# A nanobody interface with a bacterial DUF4258 protein

A glutamate on a helix of the target, a bacterial DUF4258 domain-containing protein, lay at the center of the modelled site, touched by all three complementarity-determining regions (CDRs) of the starting nanobody. All structures and binding effects described here were computed, and none was measured experimentally.

Target sequence: MKVILRPHLKIRLKERKIPQKYPEIIVISPENKYLDTETNHQIVVKKLVYNEKLRPMVVSYDIIDSTIQIITIHPISEQEIQNKLNRKRWIKNEEN

Starting nanobody: EVQLVESGGGLVKPGGSLRLSCAASGFTISGYTMAWFRQAPGKEREFVSAIFTDGDTLYVDSVKGRFTISRDNAKNSLYLQMNSLRAEDTAVYYCAAISFSFGSNSLLTYWGQGTLVTVSS

A model of the two together, with the target as the first chain:
Amino acid sequence: MKVILRPHLKIRLKERKIPQKYPEIIVISPENKYLDTETNHQIVVKKLVYNEKLRPMVVSYDIIDSTIQIITIHPISEQEIQNKLNRKRWIKNEEN
Amino acid sequence: EVQLVESGGGLVKPGGSLRLSCAASGFTISGYTMAWFRQAPGKEREFVSAIFTDGDTLYVDSVKGRFTISRDNAKNSLYLQMNSLRAEDTAVYYCAAISFSFGSNSLLTYWGQGTLVTVSS
């Protein structure tokens, strides 16, 4: 069993100026899904407006007792995504 | 017991319309994000549409302008009006209730059993 103590997500979203609906939107309607091979976290990505520009936003999460536990949310560049794929840090989740 | 029961699926020609219904029991839908997902043969289940607790809606791009999500809190029911149907809309459609908690950074989804929509000449 993994116990993770996280800051209250609502406060973190406000501090980072991320719209409060974004975690839910990204999790329920992802454009890409990966597995993070170092942490075993699930990774979901969706392009959304952030700082007035459409850009990839990433959520990482765990599944604990059939519940999705959101760990992080942040913007990510297309180059960083490609780097993680090339290094196989992130691998495609959907083919399993 | 939490239960979601979909209905309204069937066979329809391209360009036609269907209205899906989802009756919820064991909980009150007004407190949840309600959503439709679909799964075509050989594909992963994909998001179709959601209606949030504040009434805002979200659609996948391929259905925008053709599908309309709605809910009736008094009947504890969710609907999907599907117009201008295309062959690629063929799938089993699932109703979902999504509980998202900022206090625990967690999301839990309850699923229905699905209703089949076939769009074919």

Numbering is sequential along each chain and follows no antibody scheme. Each step made two swaps in the parent sequence, meaning the best nanobody so far. Residues belong to the binder unless assigned to the target.

## CDR2 and the CDR3 strand pairing

In step 1, phenylalanine 52 to leucine with leucine 107 to alanine was predicted to diminish binding greatly. Phe52 had rested against target Lys21, Glu24 and Ile25, and Leu107 against target Glu24, Val27 and Ile68. No reliable pose remained, perhaps because both swaps removed nonpolar surface.

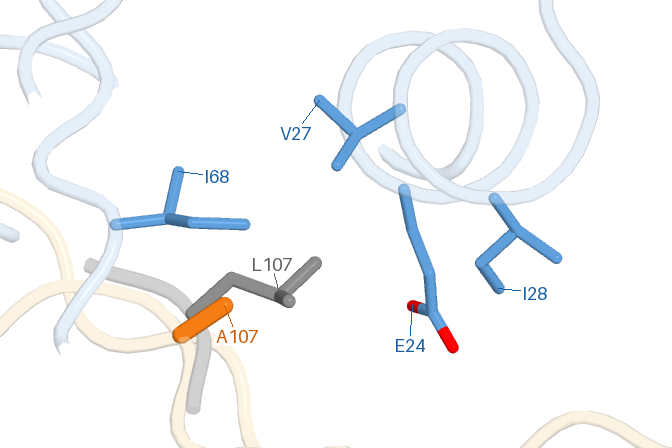
Leucine 107 to alanine, with the old side chain gray, the new one orange, and target Glu24, Val27, Ile28 and Ile68 blue. Throughout, dashed lines are the polar contacts of just the one model drawn; the text follows the consensus of the predictions, so the two can differ.

Step 2, aspartate 56 to threonine and leucine 58 to lysine, was strongly disfavored by the calculation. Asp56 had formed a salt bridge with target Lys21, while Leu58 covered target Ile25. The placement became uncertain, and a more positive CDR2 plausibly suited that lysine poorly.

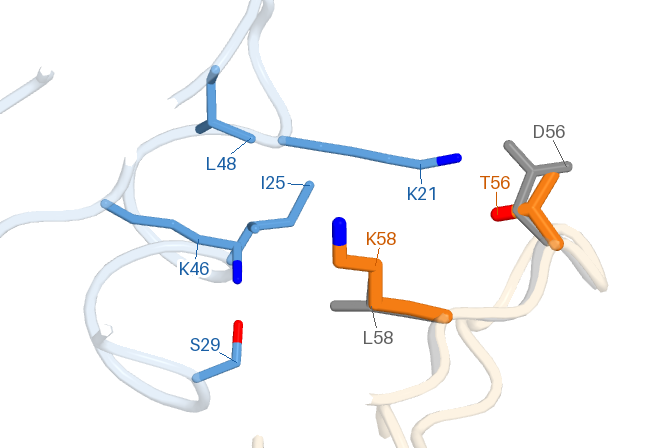
Aspartate 56 to threonine and leucine 58 to lysine, overlaid on the parent pose near target Lys21 and Ile25.

Swapping leucines 107 and 108 to tyrosine in step 3 was predicted to destabilize the complex. Position 107 lost its packing and its backbone hydrogen bond to target strand residue Ile68, and only grazed target Thr67. Tyr108 found no lasting partner.

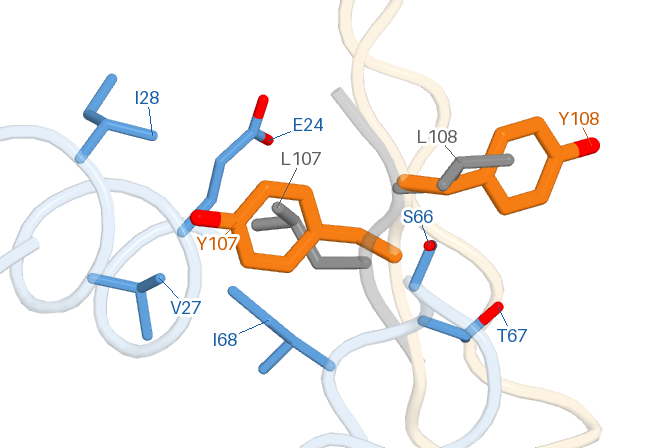
Leucines 107 and 108 to tyrosine, near target Val27, Thr67 and Ile68.

Step 4, threonine 33 to serine with serine 106 to proline, was predicted to diminish binding sharply. In CDR1, Ser33 kept the hydrogen bond to target Glu24 but lost the packing. The nanobody shifted, with Pro106 meeting target Lys2 and Thr67 and Phe100 leaving target Leu9 and Ile70. Proline may have distorted the loop.

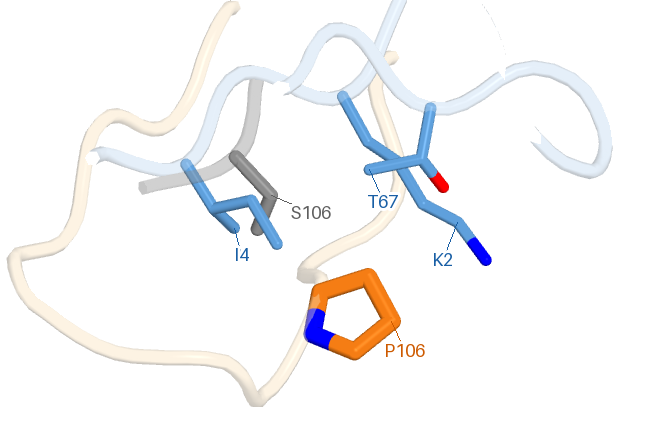
Serine 106 to proline near target Lys2, Ile4 and Thr67, with the parent overlaid on the new pose.

## The CDR3 tip and its flanks

In step 5, phenylalanine 100 to arginine and phenylalanine 102 to methionine were heavily disfavored by the calculation. Between them, the rings had covered a patch including target Leu9, Leu13 and Ile70. No dependable pose emerged, possibly reflecting the cost of burying a charge there.

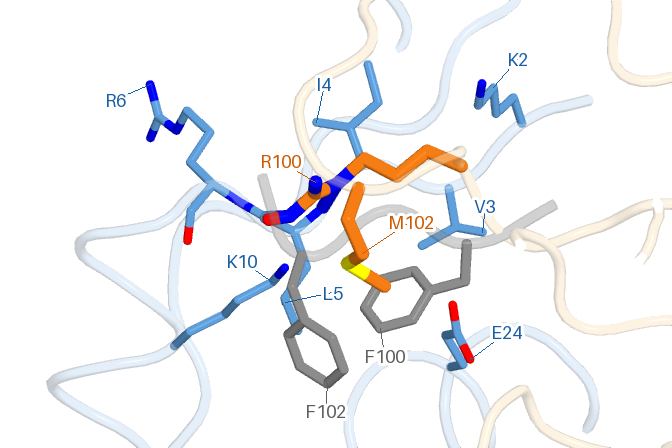
Phenylalanine 100 to arginine and phenylalanine 102 to methionine, with target Leu5, Lys10 and Glu24.

Step 6, alanine 50 to glycine plus leucine 107 to phenylalanine, was predicted to diminish binding. Phe107 retained leucine's partners, and Gly50 in CDR2 lost only a glancing contact with target Ile28, so the contacts did not clearly explain the result.

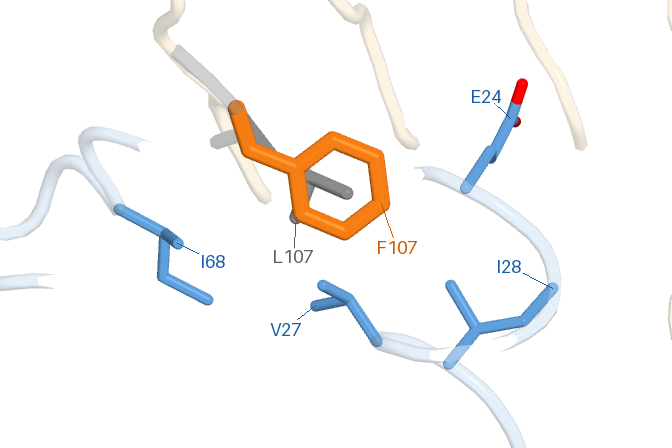
Leucine 107 to phenylalanine, beside target Glu24, Val27 and Ile68.

Aspartate 54 to asparagine with phenylalanine 102 to arginine, in step 7, was predicted to destabilize the complex severely. The Asp54 salt bridge to target Lys21 disappeared, as did Phe102's packing against target Leu9, Lys10, Leu13 and Gln20. The nanobody docked differently, with neither new residue steadily engaged.

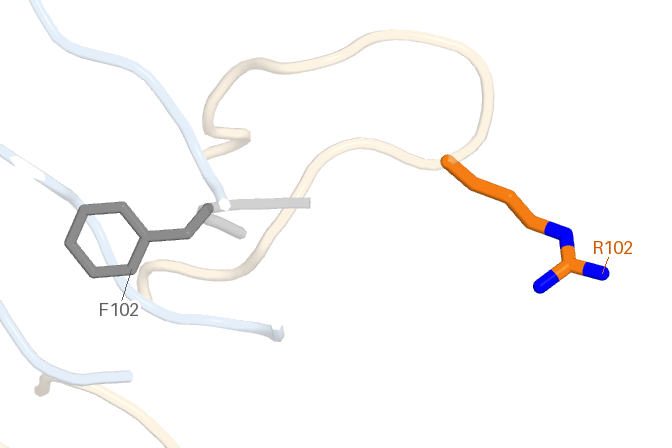
Phenylalanine 102 to arginine, with the parent overlaid on the new pose and no target residue close enough to draw.

Step 8 swapped glycine 103 and serine 106 to arginine and was strongly disfavored by the calculation. Gly103 had brushed target His8, and Ser106 the target strand around Ile68. Two bulky cations may have been hard to accommodate, and no convincing pose was found.

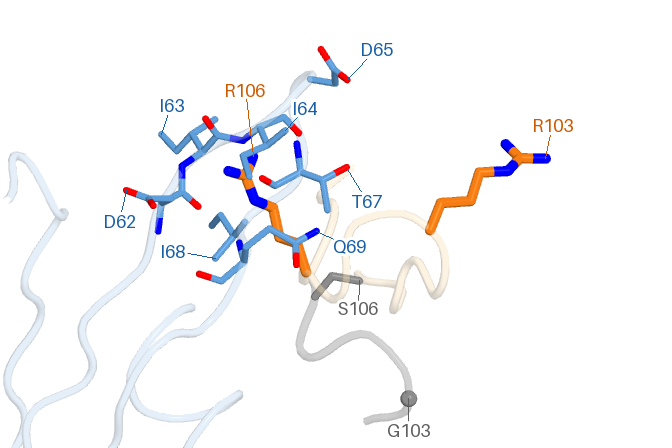
Glycine 103 and serine 106 to arginine, overlaid on the parent pose near target Asp62, Asp65 and Gln69.

In step 9, phenylalanine 102 to isoleucine with glycine 103 to leucine was predicted to boost binding. Ile102 kept the ring's partners, suggesting that aromaticity was unnecessary, while the backbone of Leu103 gained a hydrogen bond to target His8. Neither swap was tested alone, and both entered the parent sequence.

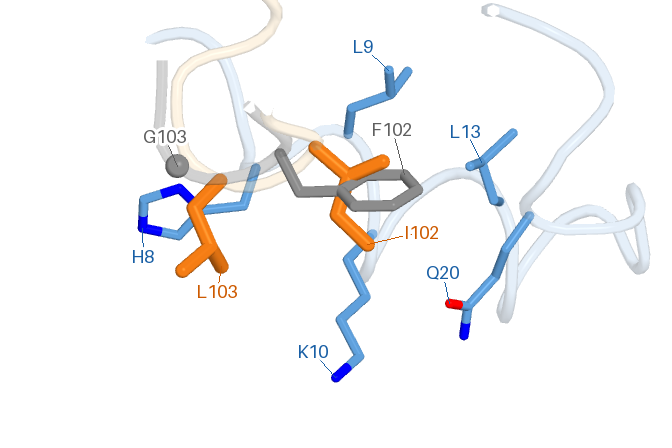
Phenylalanine 102 to isoleucine and glycine 103 to leucine, beside target His8, Leu9, Lys10 and Leu13.

## The target's strand edge and helix face

Step 10, asparagine 105 to valine and leucine 107 to asparagine, was predicted to diminish binding greatly. Asn105 had hydrogen-bonded to the backbone of target Leu9 and paired its own backbone with target Ile70. Valine's lack of a polar side chain and asparagine's poorer nonpolar packing could each explain the unresolved pose.

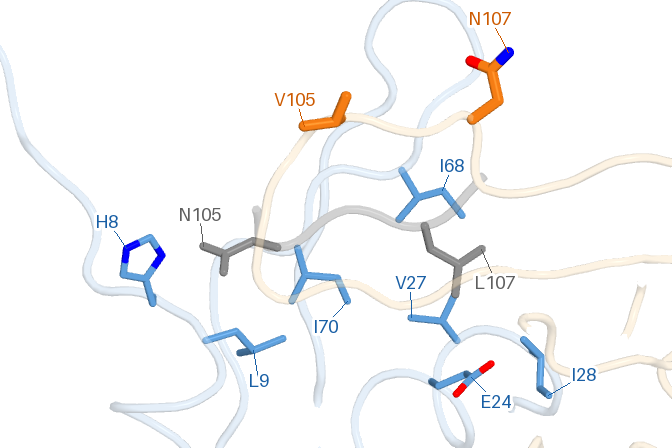
Asparagine 105 to valine and leucine 107 to asparagine, overlaid on the parent pose near target Leu9, Val27 and Ile70.

Asparagine 105 to aspartate with leucine 107 to glycine, step 11, was heavily disfavored by the calculation. No trustworthy pose replaced the strand pairing. Aspartate's side chain cannot donate the amide's hydrogen bonds, and glycine probably left target Val27 and Ile68 uncovered.

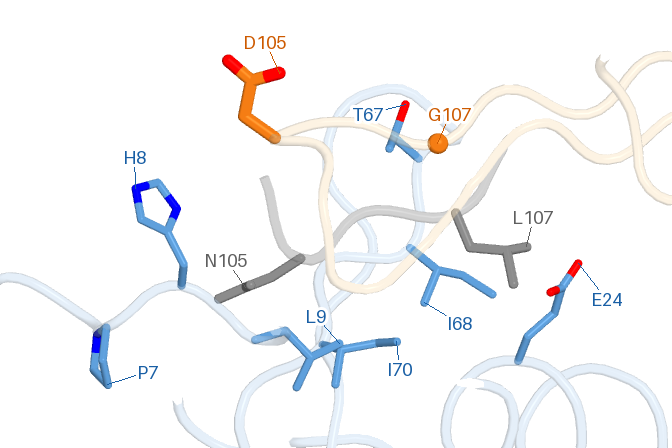
Asparagine 105 to aspartate and leucine 107 to glycine, overlaid on the parent pose near target Pro7, Leu9 and Ile68.

In step 12, threonine 33 to histidine and phenylalanine 100 to tyrosine were predicted to destabilize the complex greatly. Both original residues had touched target Glu24, with Phe100 also against target Leu9, Pro23 and Ile70. The pose became uncertain, perhaps through crowding by the larger, polar replacements.

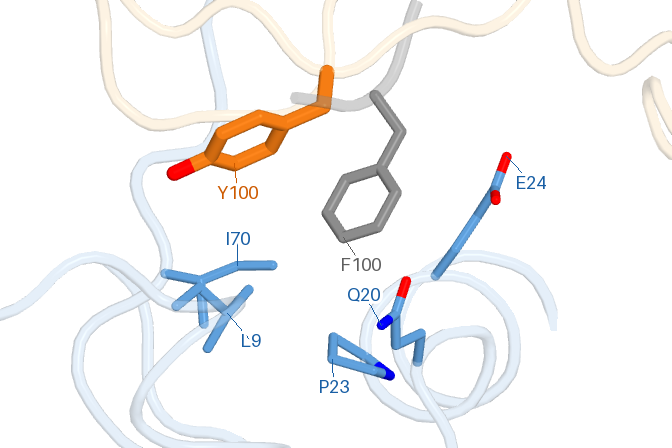
Phenylalanine 100 to tyrosine, overlaid on the parent pose near target Leu9, Pro23 and Glu24.

Step 13, threonine 33 to aspartate with isoleucine 98 to valine, was predicted to diminish binding steeply. Aspartate likely repelled target Glu24, threonine's hydrogen-bond partner, while valine offered less surface where Ile98 had met target Glu24 and Ile28. The nanobody could not be placed reliably.

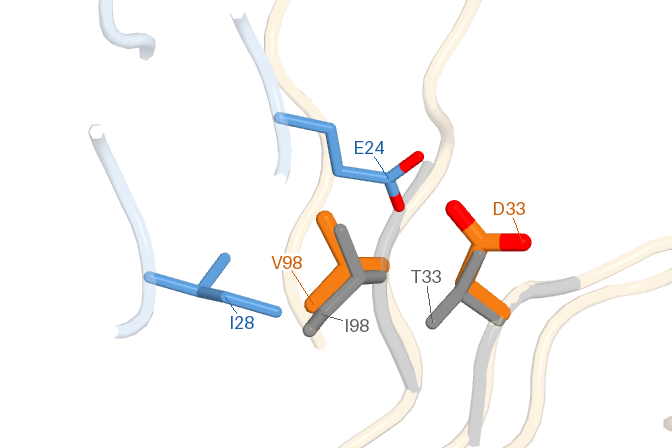
Threonine 33 to aspartate and isoleucine 98 to valine, overlaid on the parent pose near target Glu24 and Ile28.

Isoleucine 98 to leucine and asparagine 105 to threonine, in step 14, were strongly disfavored by the calculation. Thr105 hydrogen-bonded to the target backbone at Ile70 but no longer at Leu9. Leu98 and Leu107 lost contact with target Glu24, and Phe100 with target Leu9, suggesting a loosened CDR3.

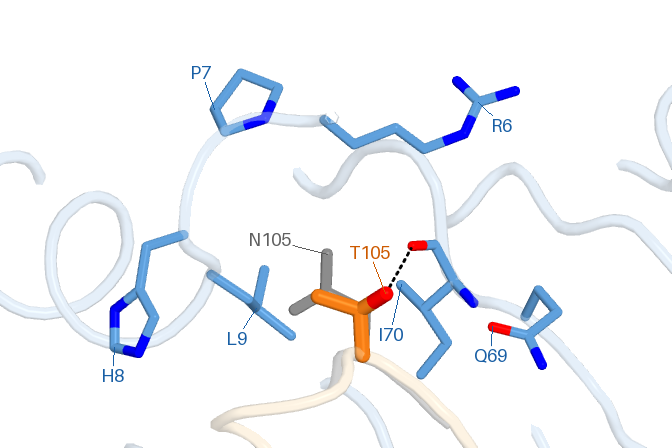
Asparagine 105 to threonine, beside target Pro7, Leu9 and Ile70.

Step 15, phenylalanine 52 to glutamate plus asparagine 105 to glutamine, was predicted to destabilize the complex severely. An acid replaced the ring beside target Glu24, and the longer amide may have overshot the backbone of target Leu9. No clear pose survived.

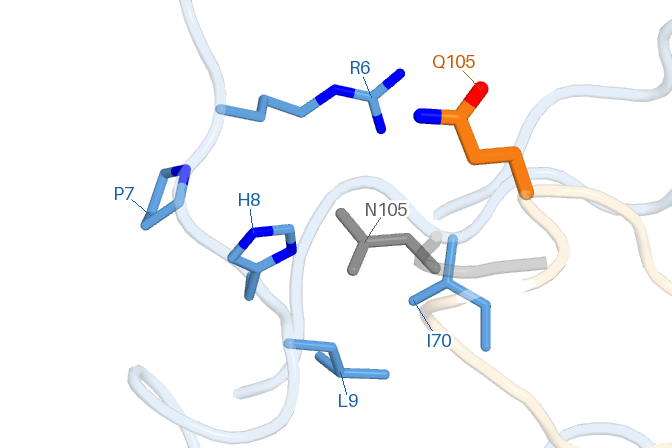
Asparagine 105 to glutamine, overlaid on the parent pose near target Pro7, Leu9 and Ile70.

In step 16, leucine 58 to aspartate with phenylalanine 100 to leucine was predicted to diminish binding sharply. The docking was uncertain, possibly because a charge now faced target Ile25 and a smaller side chain underfilled the space between target Leu9, Pro23 and Ile70.

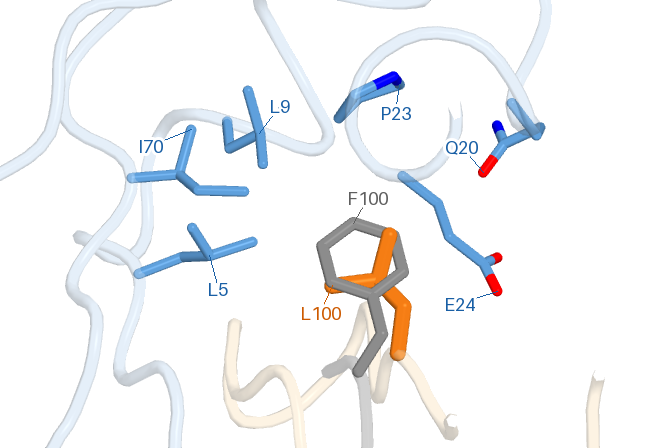
Phenylalanine 100 to leucine, with target Leu9, Pro23, Glu24 and Ile70.

## CDR3 across the site

Step 17, isoleucine 98 to methionine and leucine 107 to tyrosine, was heavily disfavored by the calculation. Here Tyr107 preserved leucine's contacts, unlike in step 3. Met98 kept target Ile28 but lost target Glu24, and Leu103 lost its bond to target His8, changes that may only partly explain so large an effect.

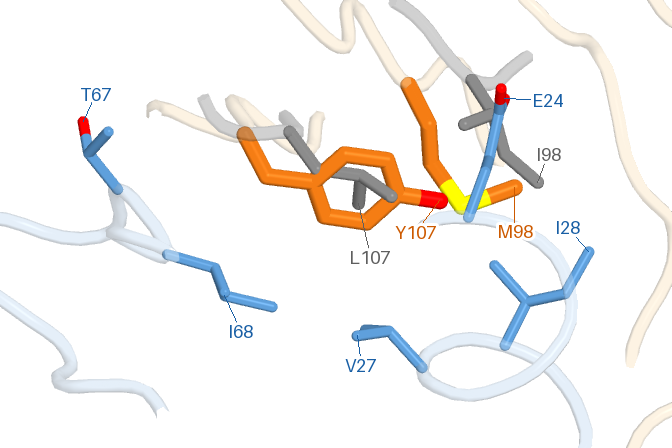
Isoleucine 98 to methionine and leucine 107 to tyrosine, beside target Glu24, Ile28 and Ile68.

Isoleucine 102 to phenylalanine with leucine 107 to arginine, step 18, was predicted to destabilize the complex greatly. The nanobody slid toward the target's amino terminus, Phe102 met target Leu5 and Lys10, and the pairing with target Ile68 broke. Because the starting design had accommodated Phe102, arginine seemed the likelier cause.

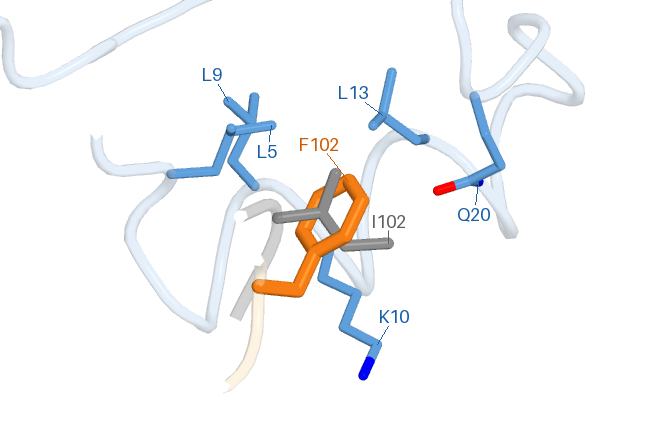
Isoleucine 102 to phenylalanine, with target Leu5, Leu9 and Lys10.

In step 19, isoleucine 102 to leucine with leucine 103 to tyrosine was predicted to stabilize the complex. Leu102 gave up target Leu13 but added backbone hydrogen bonds with target Leu9 and Lys10. Tyr103 kept the backbone bond to target His8, lay against target His8 and Lys10, and hydrogen-bonded to that lysine. Together the swaps probably seated the loop tip more closely, and both were kept.

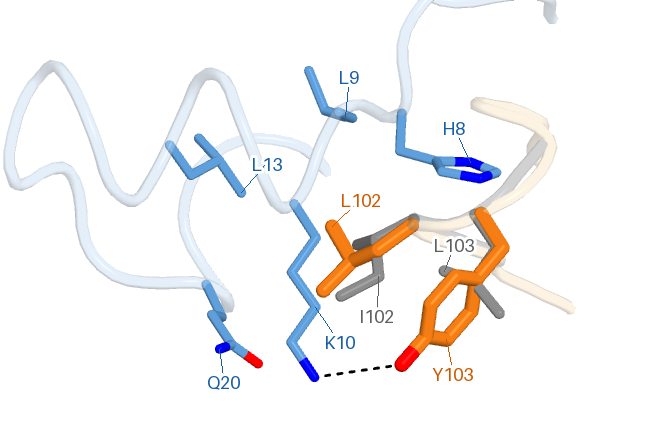
Isoleucine 102 to leucine and leucine 103 to tyrosine, beside target His8, Leu9, Lys10 and Gln20.

## The whole interface

The step 19 design was the best overall in the predictions and had a confidently modelled interface. It differed from the start by phenylalanine 102 to leucine and glycine 103 to tyrosine.

Final nanobody: EVQLVESGGGLVKPGGSLRLSCAASGFTISGYTMAWFRQAPGKEREFVSAIFTDGDTLYVDSVKGRFTISRDNAKNSLYLQMNSLRAEDTAVYYCAAISFSLYSNSLLTYWGQGTLVTVSS

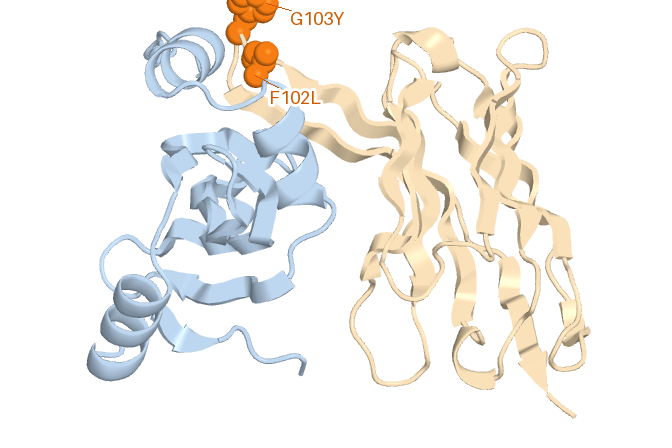
The final complex, with the target pale blue, the binder pale orange and side chains differing from the start as orange spheres.

The predictions favored nonpolar cover over the target helix and its neighboring patch, supplied by Phe52, Leu58, Ile98, Phe100 and Leu107. Polar anchors surrounded this cover: Thr33 at target Glu24, Asp54 and Asp56 at target Lys21, and Asn105 at the backbone of target Pro7 and Leu9. The backbones of Asn105 and Leu107 paired with the target strand. Framework residues Glu44 and Phe47 also made contacts but were never varied.

At the CDR3 tip, the calculation preferred an aliphatic residue at 102 together with a larger neutral one at 103, with leucine and tyrosine the best pair tried. It disfavored designs that put charge on nonpolar contacts, removed the CDR2 acids, added arginine or proline to CDR3, or replaced Thr33, Ile98, Phe100, Asn105 or Leu107, even conservatively. Because every swap had a partner, these preferences at single positions remain inferences.